Scientist: This site, on a bifunctional 3-hydroxyacyl-CoA dehydrogenase/thioesterase from Rhodobacterales, mixes greasy side chains with charges of both signs. How does a minibinder satisfy them all?

The target sequence is MQEITLGLPSGGPDPRPQHWRGNYRICRVAPGWIDLYGHMNMACYAMVFDLLGHEIFGDCGIGADWTRQTRLGLFTVHAGIDFRRELREGDPLRVTLSLTHHDDKRLFAQMEMHHARQGYLAATMAQTSLCASLETRRAAVFPPETRERLAALM

The starting binder is SMTEEYLKKMDAFFKYMRERGVKNSEELKKAFIEFMAEVNDDSDDDDVEEFYLSQFLASVYTAMLAELEARKKAKK

Predicted complex (target, then binder):
Amino acid sequence: MQEITLGLPSGGPDPRPQHWRGNYRICRVAPGWIDLYGHMNMACYAMVFDLLGHEIFGDCGIGADWTRQTRLGLFTVHAGIDFRRELREGDPLRVTLSLTHHDDKRLFAQMEMHHARQGYLAATMAQTSLCASLETRRAAVFPPETRERLAALM
Amino acid sequence: SMTEEYLKKMDAFFKYMRERGVKNSEELKKAFIEFMAEVNDDSDDDDVEEFYLSQFLASVYTAMLAELEARKKAKK
């Protein structure tokens, strides 16, 4: 059984002004994302942030290809989500990501989710990711090349 | 793409929960364990893909657990 540590909601990262504007991703709210009350599930906000944020990480050179090459992955260890407005089935949404800070082992990001056509802010997420080795299942430092890349994106 | 596969898995898990009428954390845990057993049976030998899928589904479970607890608290 694989043991994975996930962050719990509490004291999020310090959202420093960071200047790298990450790429964005767009998708539509799928029927399966709707809770029993007809609105996008709170868990689905977290899931979409995580998934689309990971795609943006791929564009930054720290996604699946980077994991295959380095045997390192990013674990979300903390996420603070603010819910602002509802999204409904079929709504186009847009996730943007900014890298705000990193240390030897952690990466801090601020994400926003907007309705892609109407422009309103649906939710925000402050996320902390921990670099960990797939080999040891323990925290690991970012390689020097990765740290240089992250610094250049901030 | 990997993202499309993960979104499909997310949709499948929500469908799985709706079919079982999951309403509380105990039922959620049971549904998640059963769903993960099926996902693991279908995974290939790519351990990086398994890592990312497992991370994603664990994130799903954790977020849903938090939502259920928050809704309980709001009703009191």
């Amino acid at each position: 059984m694989q043991e994975i540590t996930l962050g719990l909601p509490s004291g999020g990262p310090d959202p420093r002004p960071q200047h790298w504007r990450g790429n964005y991703r767009i998708c539509r709210v799928a029927p399966g994302w709707i809770d029993l009350y007809g609105h996008m599930n709170m868990a689905c906000y977290a899931m979409v942030f995580d998934l689309l944020g990971h795609e943006i990480f791929g564009d930054c050179g720290i996604g699946a290809d980077w994991t295959r090459q380095t045997r390192l992955g990013l674990f979300t260890v903390h996420a603070g989500i603010d819910f602002r407005r509802e999204l409904r089935e079929g709504d186009p949404l847009r996730v943007t990501l900014s890298l705000t800070h990193h240390d030897d082992k952690r990466l801090f990001a601020q994400m926003e989710m907007h309705h892609a056509r109407q422009g309103y802010l649906a939710a925000t997420m402050a996320q902390t990711s921990l670099c960990a080795s797939l080999e040891t299942r323990r925290a690991a430092v970012f390689p020097p090349e990765t740290r240089e890349r992250l610094a250049a994106l901030m | 793409s990997m993202t499309e596969e993960y979104l499909k898995k997310m949709d499948a898990f929500f469908k799985y929960m709706r079919e079982r009428g999951v309403k509380n954390s105990e039922e959620l845990k049971k549904a998640f364990i059963e769903f993960m057993a099926e996902v693991n049976d279908d995974s290939d030998d790519d351990d990086v893909e398994e890592f990312y899928l497992s991370q994603f589904l664990a994130s799903v479970y954790t977020a849903m657990l938090a939502e259920l607890e928050a809704r309980k608290k709001a009703k009191k």

Colleague: It begins with its first and third helices against the target. Every structure and outcome here is a model's prediction, untested by experiment.

Scientist: True or false: the binder carrying D41E, F51E, Q55S and E67Q is predicted to bind less tightly.

Colleague: True, and its pose is uncertain. Originally Phe51 rests on target Gly73, Phe75 and Leu134, Gln55 on Phe75 and Glu67 on Met42, while Asp41 has no steady partner. A charge in that greasy patch may be costly, but the substitutions can't be separated.

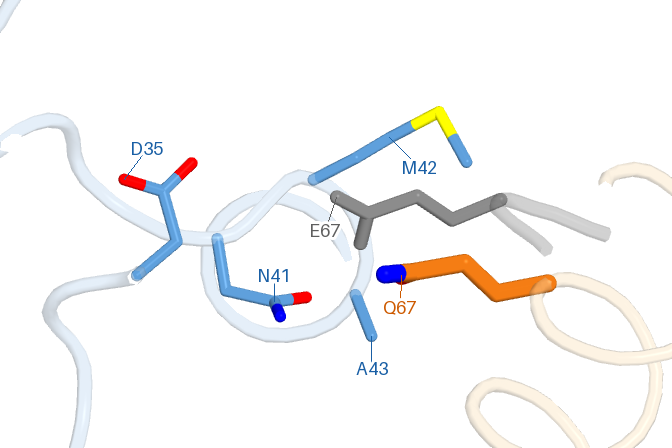
E67Q near target Asn41, Met42 and Ala43, with the old side chain gray, the new one orange and target residues blue. Throughout, dashed lines are the polar contacts of just the one model drawn; a bond that most other predictions lack is treated as absent in the text.

Scientist: Tell me whether R18I, D47E, Q55H and A63T together affect binding.

Colleague: They seem to: predicted binding weakens sharply, with no reliable pose. Arg18 only grazed target Leu36, but Asp47 paired with Arg71, Gln55 met Phe75 and Ala63 sat against Ala43. Any of these substitutions could be responsible.

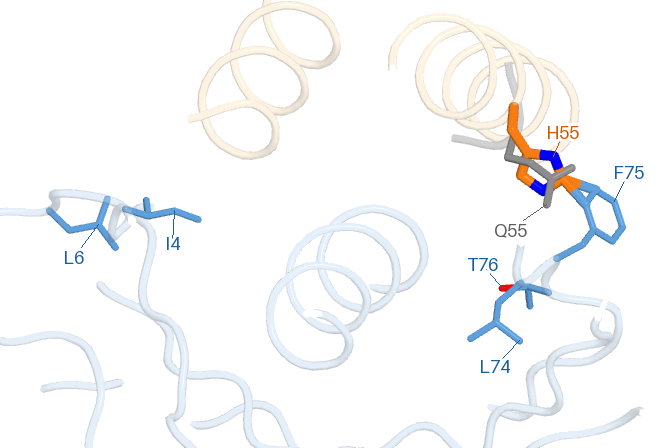
Q55H near target Leu74, Phe75 and Thr76.

Scientist: Rate A66L: helps, hurts, or neutral?

Colleague: Neutral, in the model. Neither side chain holds a steady target contact, so the extra bulk apparently finds nothing to cover. Ala66 stays.

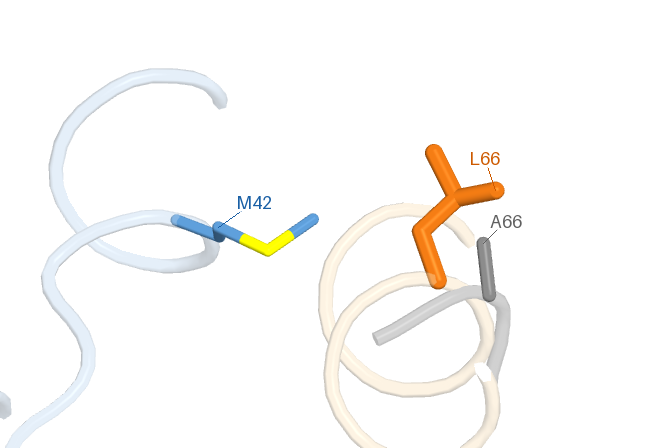
A66L near target Met42.

Scientist: Does D47H improve binding?

Colleague: No, predicted binding is worse, and the pose is doubtful. Histidine lacks the negative charge that pairs Asp47 with target Arg71, which suggests that this salt bridge matters.

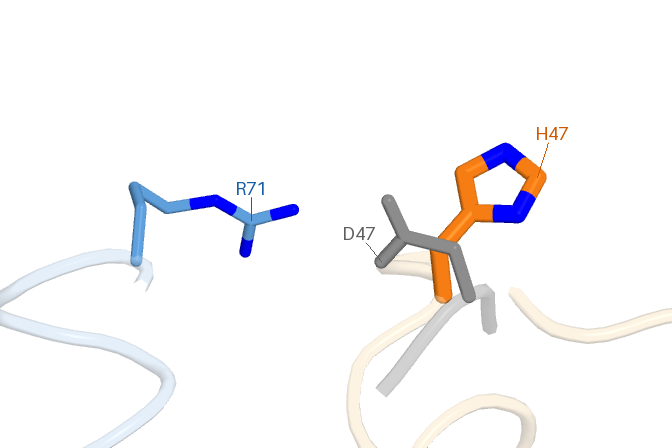
D47H near target Arg71.

Scientist: True or false: combining D47Q, Q55A, F56V and V60I weakens predicted binding.

Colleague: True, and no dependable pose emerges. The set removes the charge facing target Arg71, trims the side chain on Phe75 and reshapes two that cover Met47. The cost can't be assigned to any one.

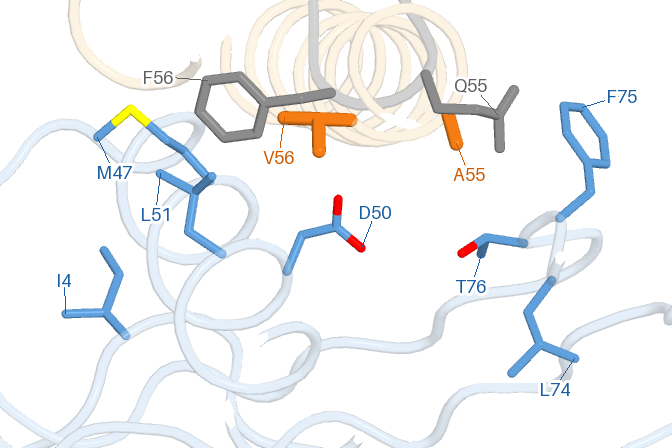
Q55A and F56V near target Met47, Leu51 and Phe75.

Scientist: Tell me whether F14M affects binding.

Colleague: It seems to: predicted binding improves greatly. Met14 keeps the ring's contacts with target Cys44 and Met47 and adds Gly32. Binder Asp11 and Arg18 gain hydrogen bonds to Gly32's backbone, and Met10 reaches target Val48. A flexible side chain may let the first helix settle better, although a few contacts lapse, including binder Glu49's bridge to Arg68. This becomes the template, the design that further substitutions build on.

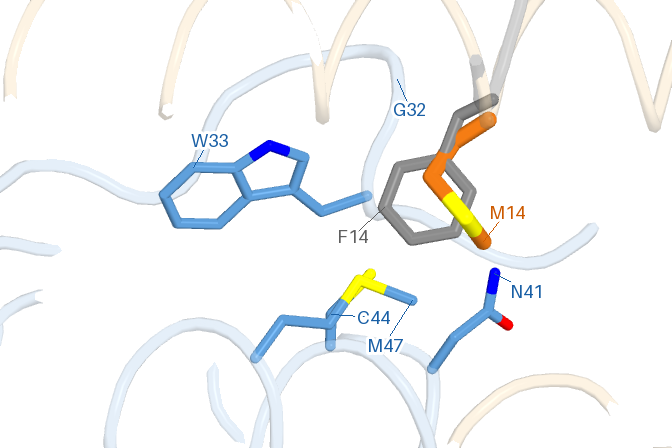
F14M near target Gly32, Cys44 and Met47.

Scientist: How would you rate D46E?

Colleague: It hurts predicted binding. Asp46, in a binder loop, forms a salt bridge with target Arg68, while glutamate finds no lasting partner. The charge is unchanged, so the extra length probably misplaces it.

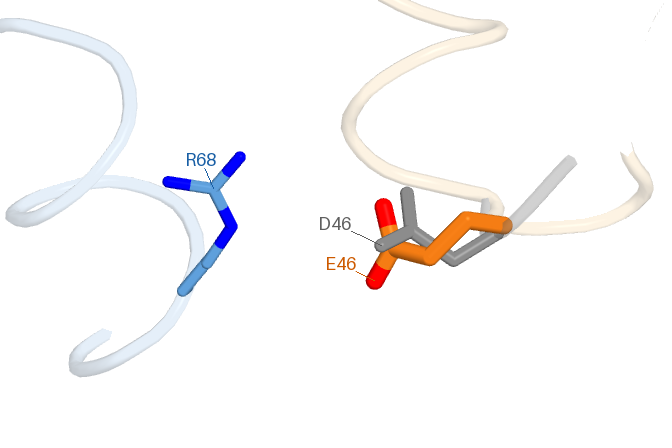
D46E near target Arg68.

Scientist: Do M10L, R18L, D46L and E67F improve binding?

Colleague: No, the prediction is far worse and the pose unresolved. Met10 nestled among target Trp33, Cys44, Met47 and Val48. The other three made polar links: Arg18 to Gly32's backbone, Asp46 to Arg68, and Glu67 to Ala43's backbone. Greasy side chains can't supply those links, though no single culprit is isolated.

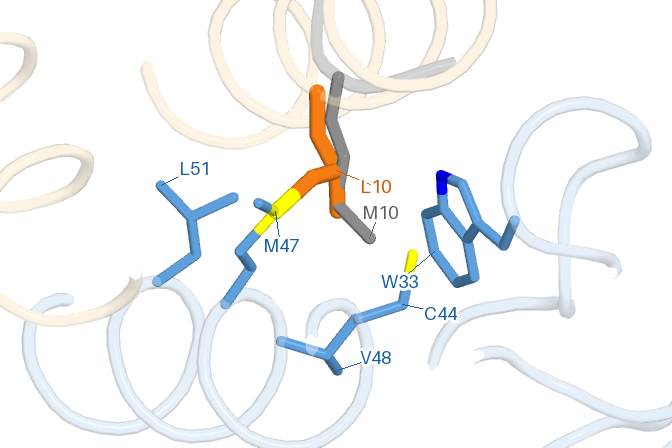
M10L near target Trp33, Cys44, Met47 and Val48.

Scientist: True or false: the D11K variant is expected to bind less tightly than the template.

Colleague: True, by a wide margin. Asp11 touched target Ala30 and hydrogen-bonded to Gly32's backbone, and lysine does neither. The pose shifts, with binder Met10 leaving Trp33 and Val48, and Met14 leaving Cys44. New backbone bonds from binder Gln55 evidently don't compensate.

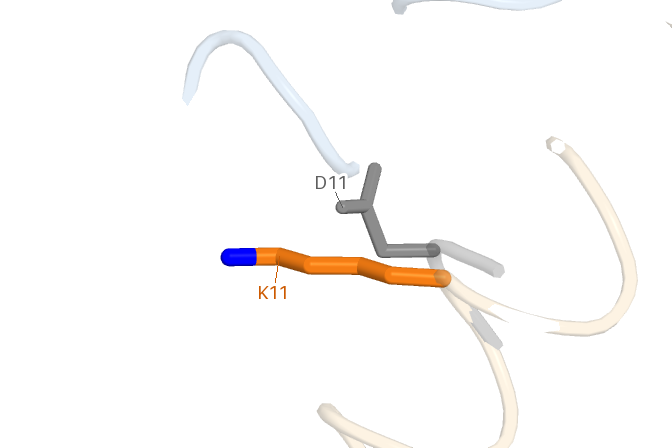
D11K, with the old binder laid onto the new pose and no target residue close enough to draw.

Scientist: Tell me whether Y52R affects binding.

Colleague: It doesn't appear to, in the model. Tyr52 lies against target His54, Ala64 and Thr67, with hydrogen bonds to Thr67 and nearby backbone. Arginine stays on His54, hydrogen-bonds to it and forms a salt bridge with Asp50. That looks like an even trade here, and the template keeps tyrosine.

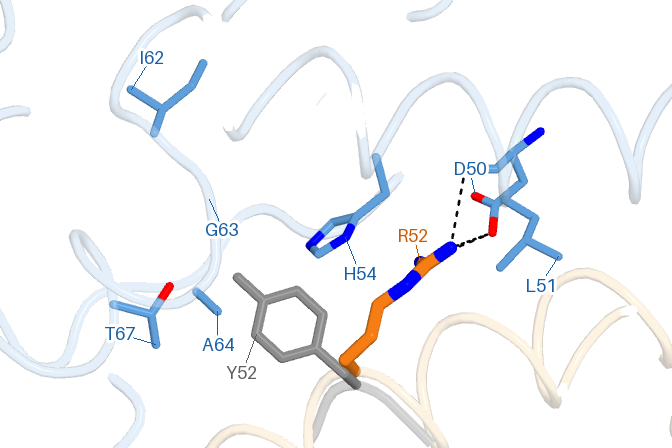
Y52R near target Asp50, His54, Ala64 and Thr67.

Scientist: Does K9I help, hurt, or neither?

Colleague: It helps greatly in the prediction and joins the template. Neither residue steadily touches the target, so direct contacts don't explain the gain. Elsewhere, binder Asp11 switches its hydrogen bond from target Gly32 to Trp33, Tyr52 settles against Gly63, and Met64 leaves Met47.

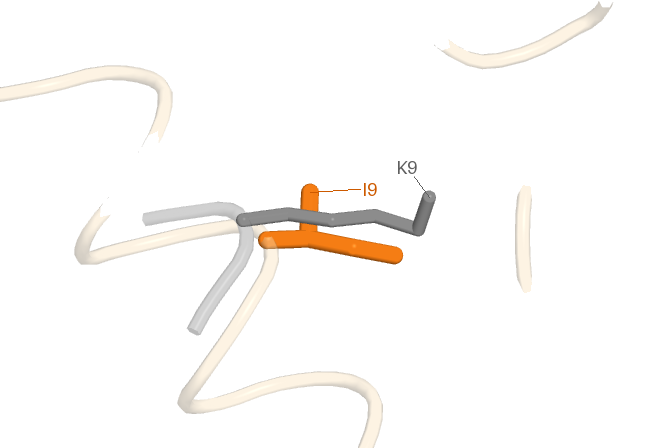
K9I, with no target residue close enough to draw.

Scientist: Does D11T improve binding?

Colleague: No, the prediction is roughly neutral, so Asp11 stays. Threonine preserves the hydrogen bond to target Trp33. Taken with the lysine result, this suggests the position needs a short hydrogen-bonding group more than a negative charge.

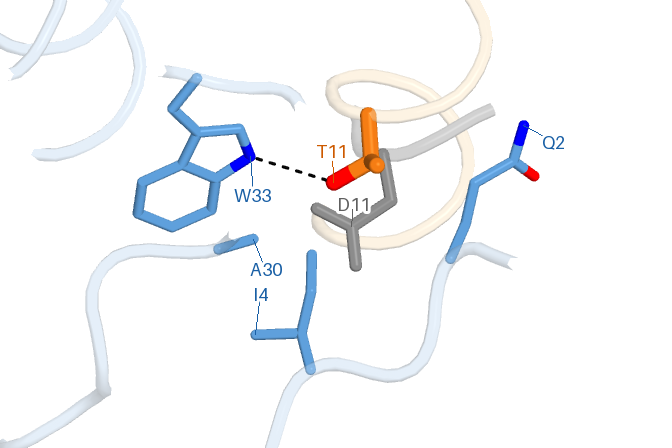
D11T near target Ala30 and Trp33.

Scientist: True or false: L7M weakens predicted binding.

Colleague: False; it is roughly equal. Both side chains cover target Trp33 and Leu51. Methionine also reaches Cys27, to no evident benefit, and Leu7 remains.

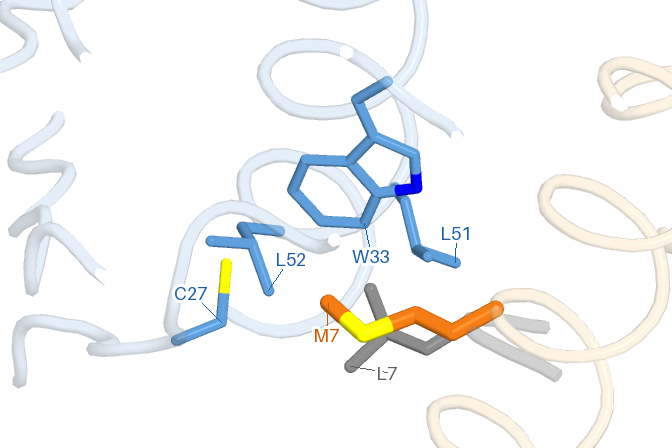
L7M near target Cys27, Trp33 and Leu51.

Scientist: Tell me whether Y52R affects binding now that Ile9 is present.

Colleague: It seems to: predicted binding weakens. Arginine again trades target Gly63, Ala64 and Thr67 for Asp50. This time binder Ser59 loses a hydrogen bond to Asp50, and Asp11 swings from Trp33 back to Gly32. The value of the trade apparently depends on the surrounding binder.

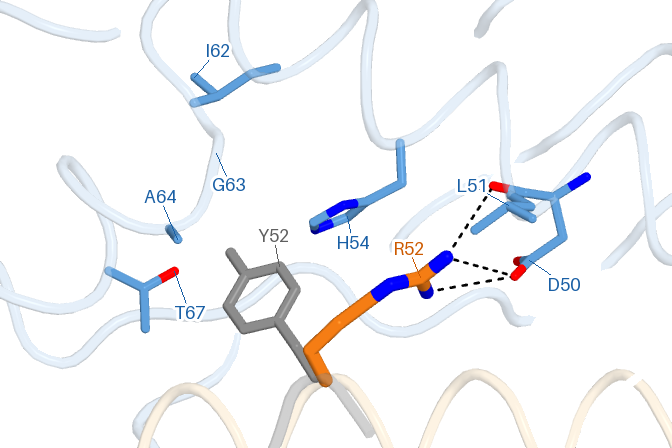
Y52R near target Asp50, His54, Gly63 and Thr67.

Scientist: Rate M2R, L7M, V48I and E49D together.

Colleague: Neutral by prediction, so the template stands. Arg2 brings a like charge near target Arg68, Met7 adds Cys27, and Ile48 keeps Thr67 and Arg68 but loses Ala64. Asp49 drops the Arg68 bridge that Glu49 makes in this template. Gains and losses may cancel, or all may be small.

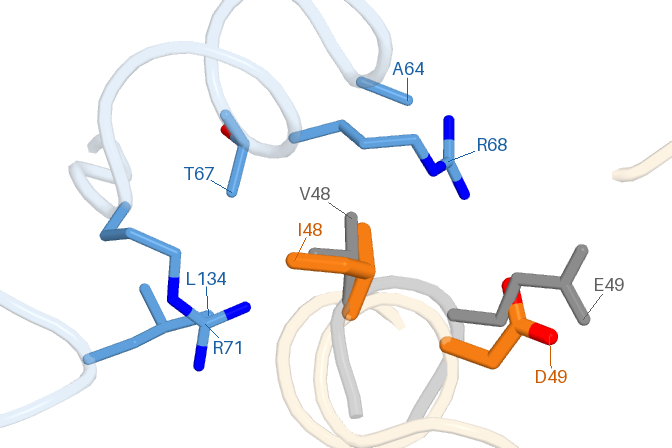
V48I and E49D near target Ala64, Thr67 and Arg68.

Scientist: Do T3R, Y6L, R18K and Y52R improve binding?

Colleague: Yes, predicted binding improves, and all four enter the template. Thr3 hydrogen-bonded to target Glu55; Arg3 forms a salt bridge there and bonds to Ile26's backbone, despite the positive Arg25 nearby. Tyr6 and Arg18 had no steady contacts in the previous template, whereas Leu6 meets target Leu51 and Lys18 bonds to the backbone of Gly32 and Ile34. Arg52 again engages Asp50 and His54. It never helped alone, and the credit belongs to the set.

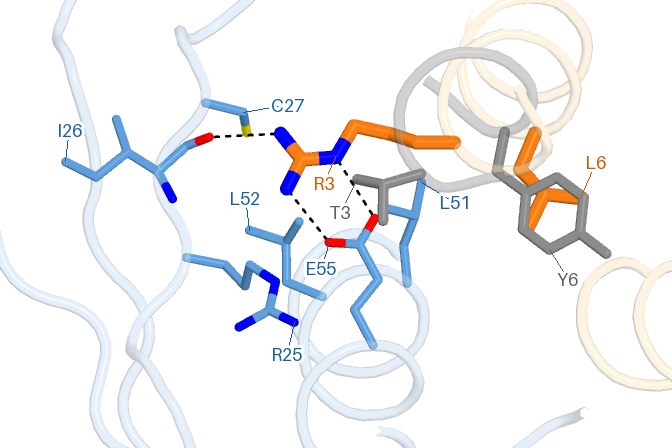
T3R and Y6L near target Arg25, Ile26, Leu51 and Glu55.

Scientist: True or false: A58E lowers predicted affinity.

Colleague: False; it is about the same, and Ala58 stays. Alanine only brushes target Gln2, and glutamate finds no steady partner, so the position seems peripheral.

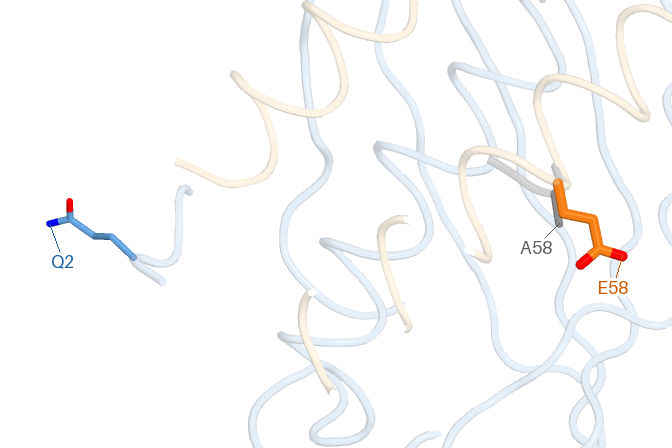
A58E near target Gln2.

Scientist: Which design comes out best?

Colleague: The one carrying T3R, Y6L, K9I, F14M, R18K and Y52R. It is predicted to bind far better than the start, with a confidently modelled interface.

Its sequence is SMREELLKIMDAFMKYMKERGVKNSEELKKAFIEFMAEVNDDSDDDDVEEFRLSQFLASVYTAMLAELEARKKAKK

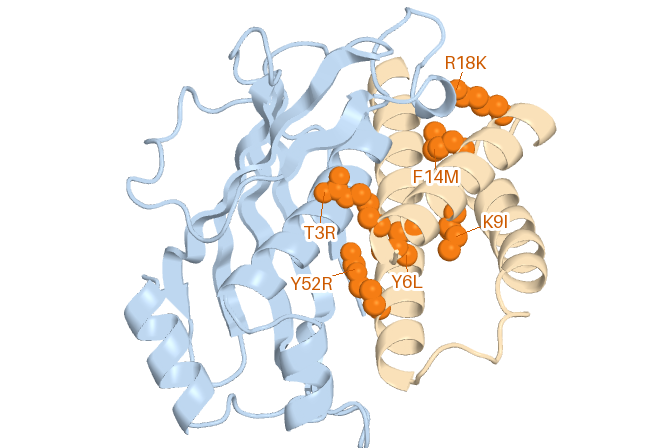
The whole final complex, with the target pale blue, the binder pale orange and side chains that differ from the start as orange spheres.

Scientist: So what does this target want from a binder?

Colleague: The predictions favor a greasy center ringed by well-placed polar groups. Binder Leu6, Leu7, Met10, Met14, Phe56 and Val60 cover the patch formed by target Trp33, Cys44, Met47 and Leu51, with methionine preferred to phenylalanine at position 14. Binder Phe51 covers target Phe75 and Leu134, and Ile9 helps without a steady contact.

Around that center, they favor aspartates at binder positions 46 and 47 facing target Arg68 and Arg71, and a short hydrogen-bonding side chain at 11 beside Trp33. Binder Arg3, Lys18 and Arg52 suit target Glu55, exposed backbone and Asp50, respectively, but are supported only as a group with Leu6. The changes to avoid are lengthening Asp46, removing Asp47's charge and putting lysine at 11.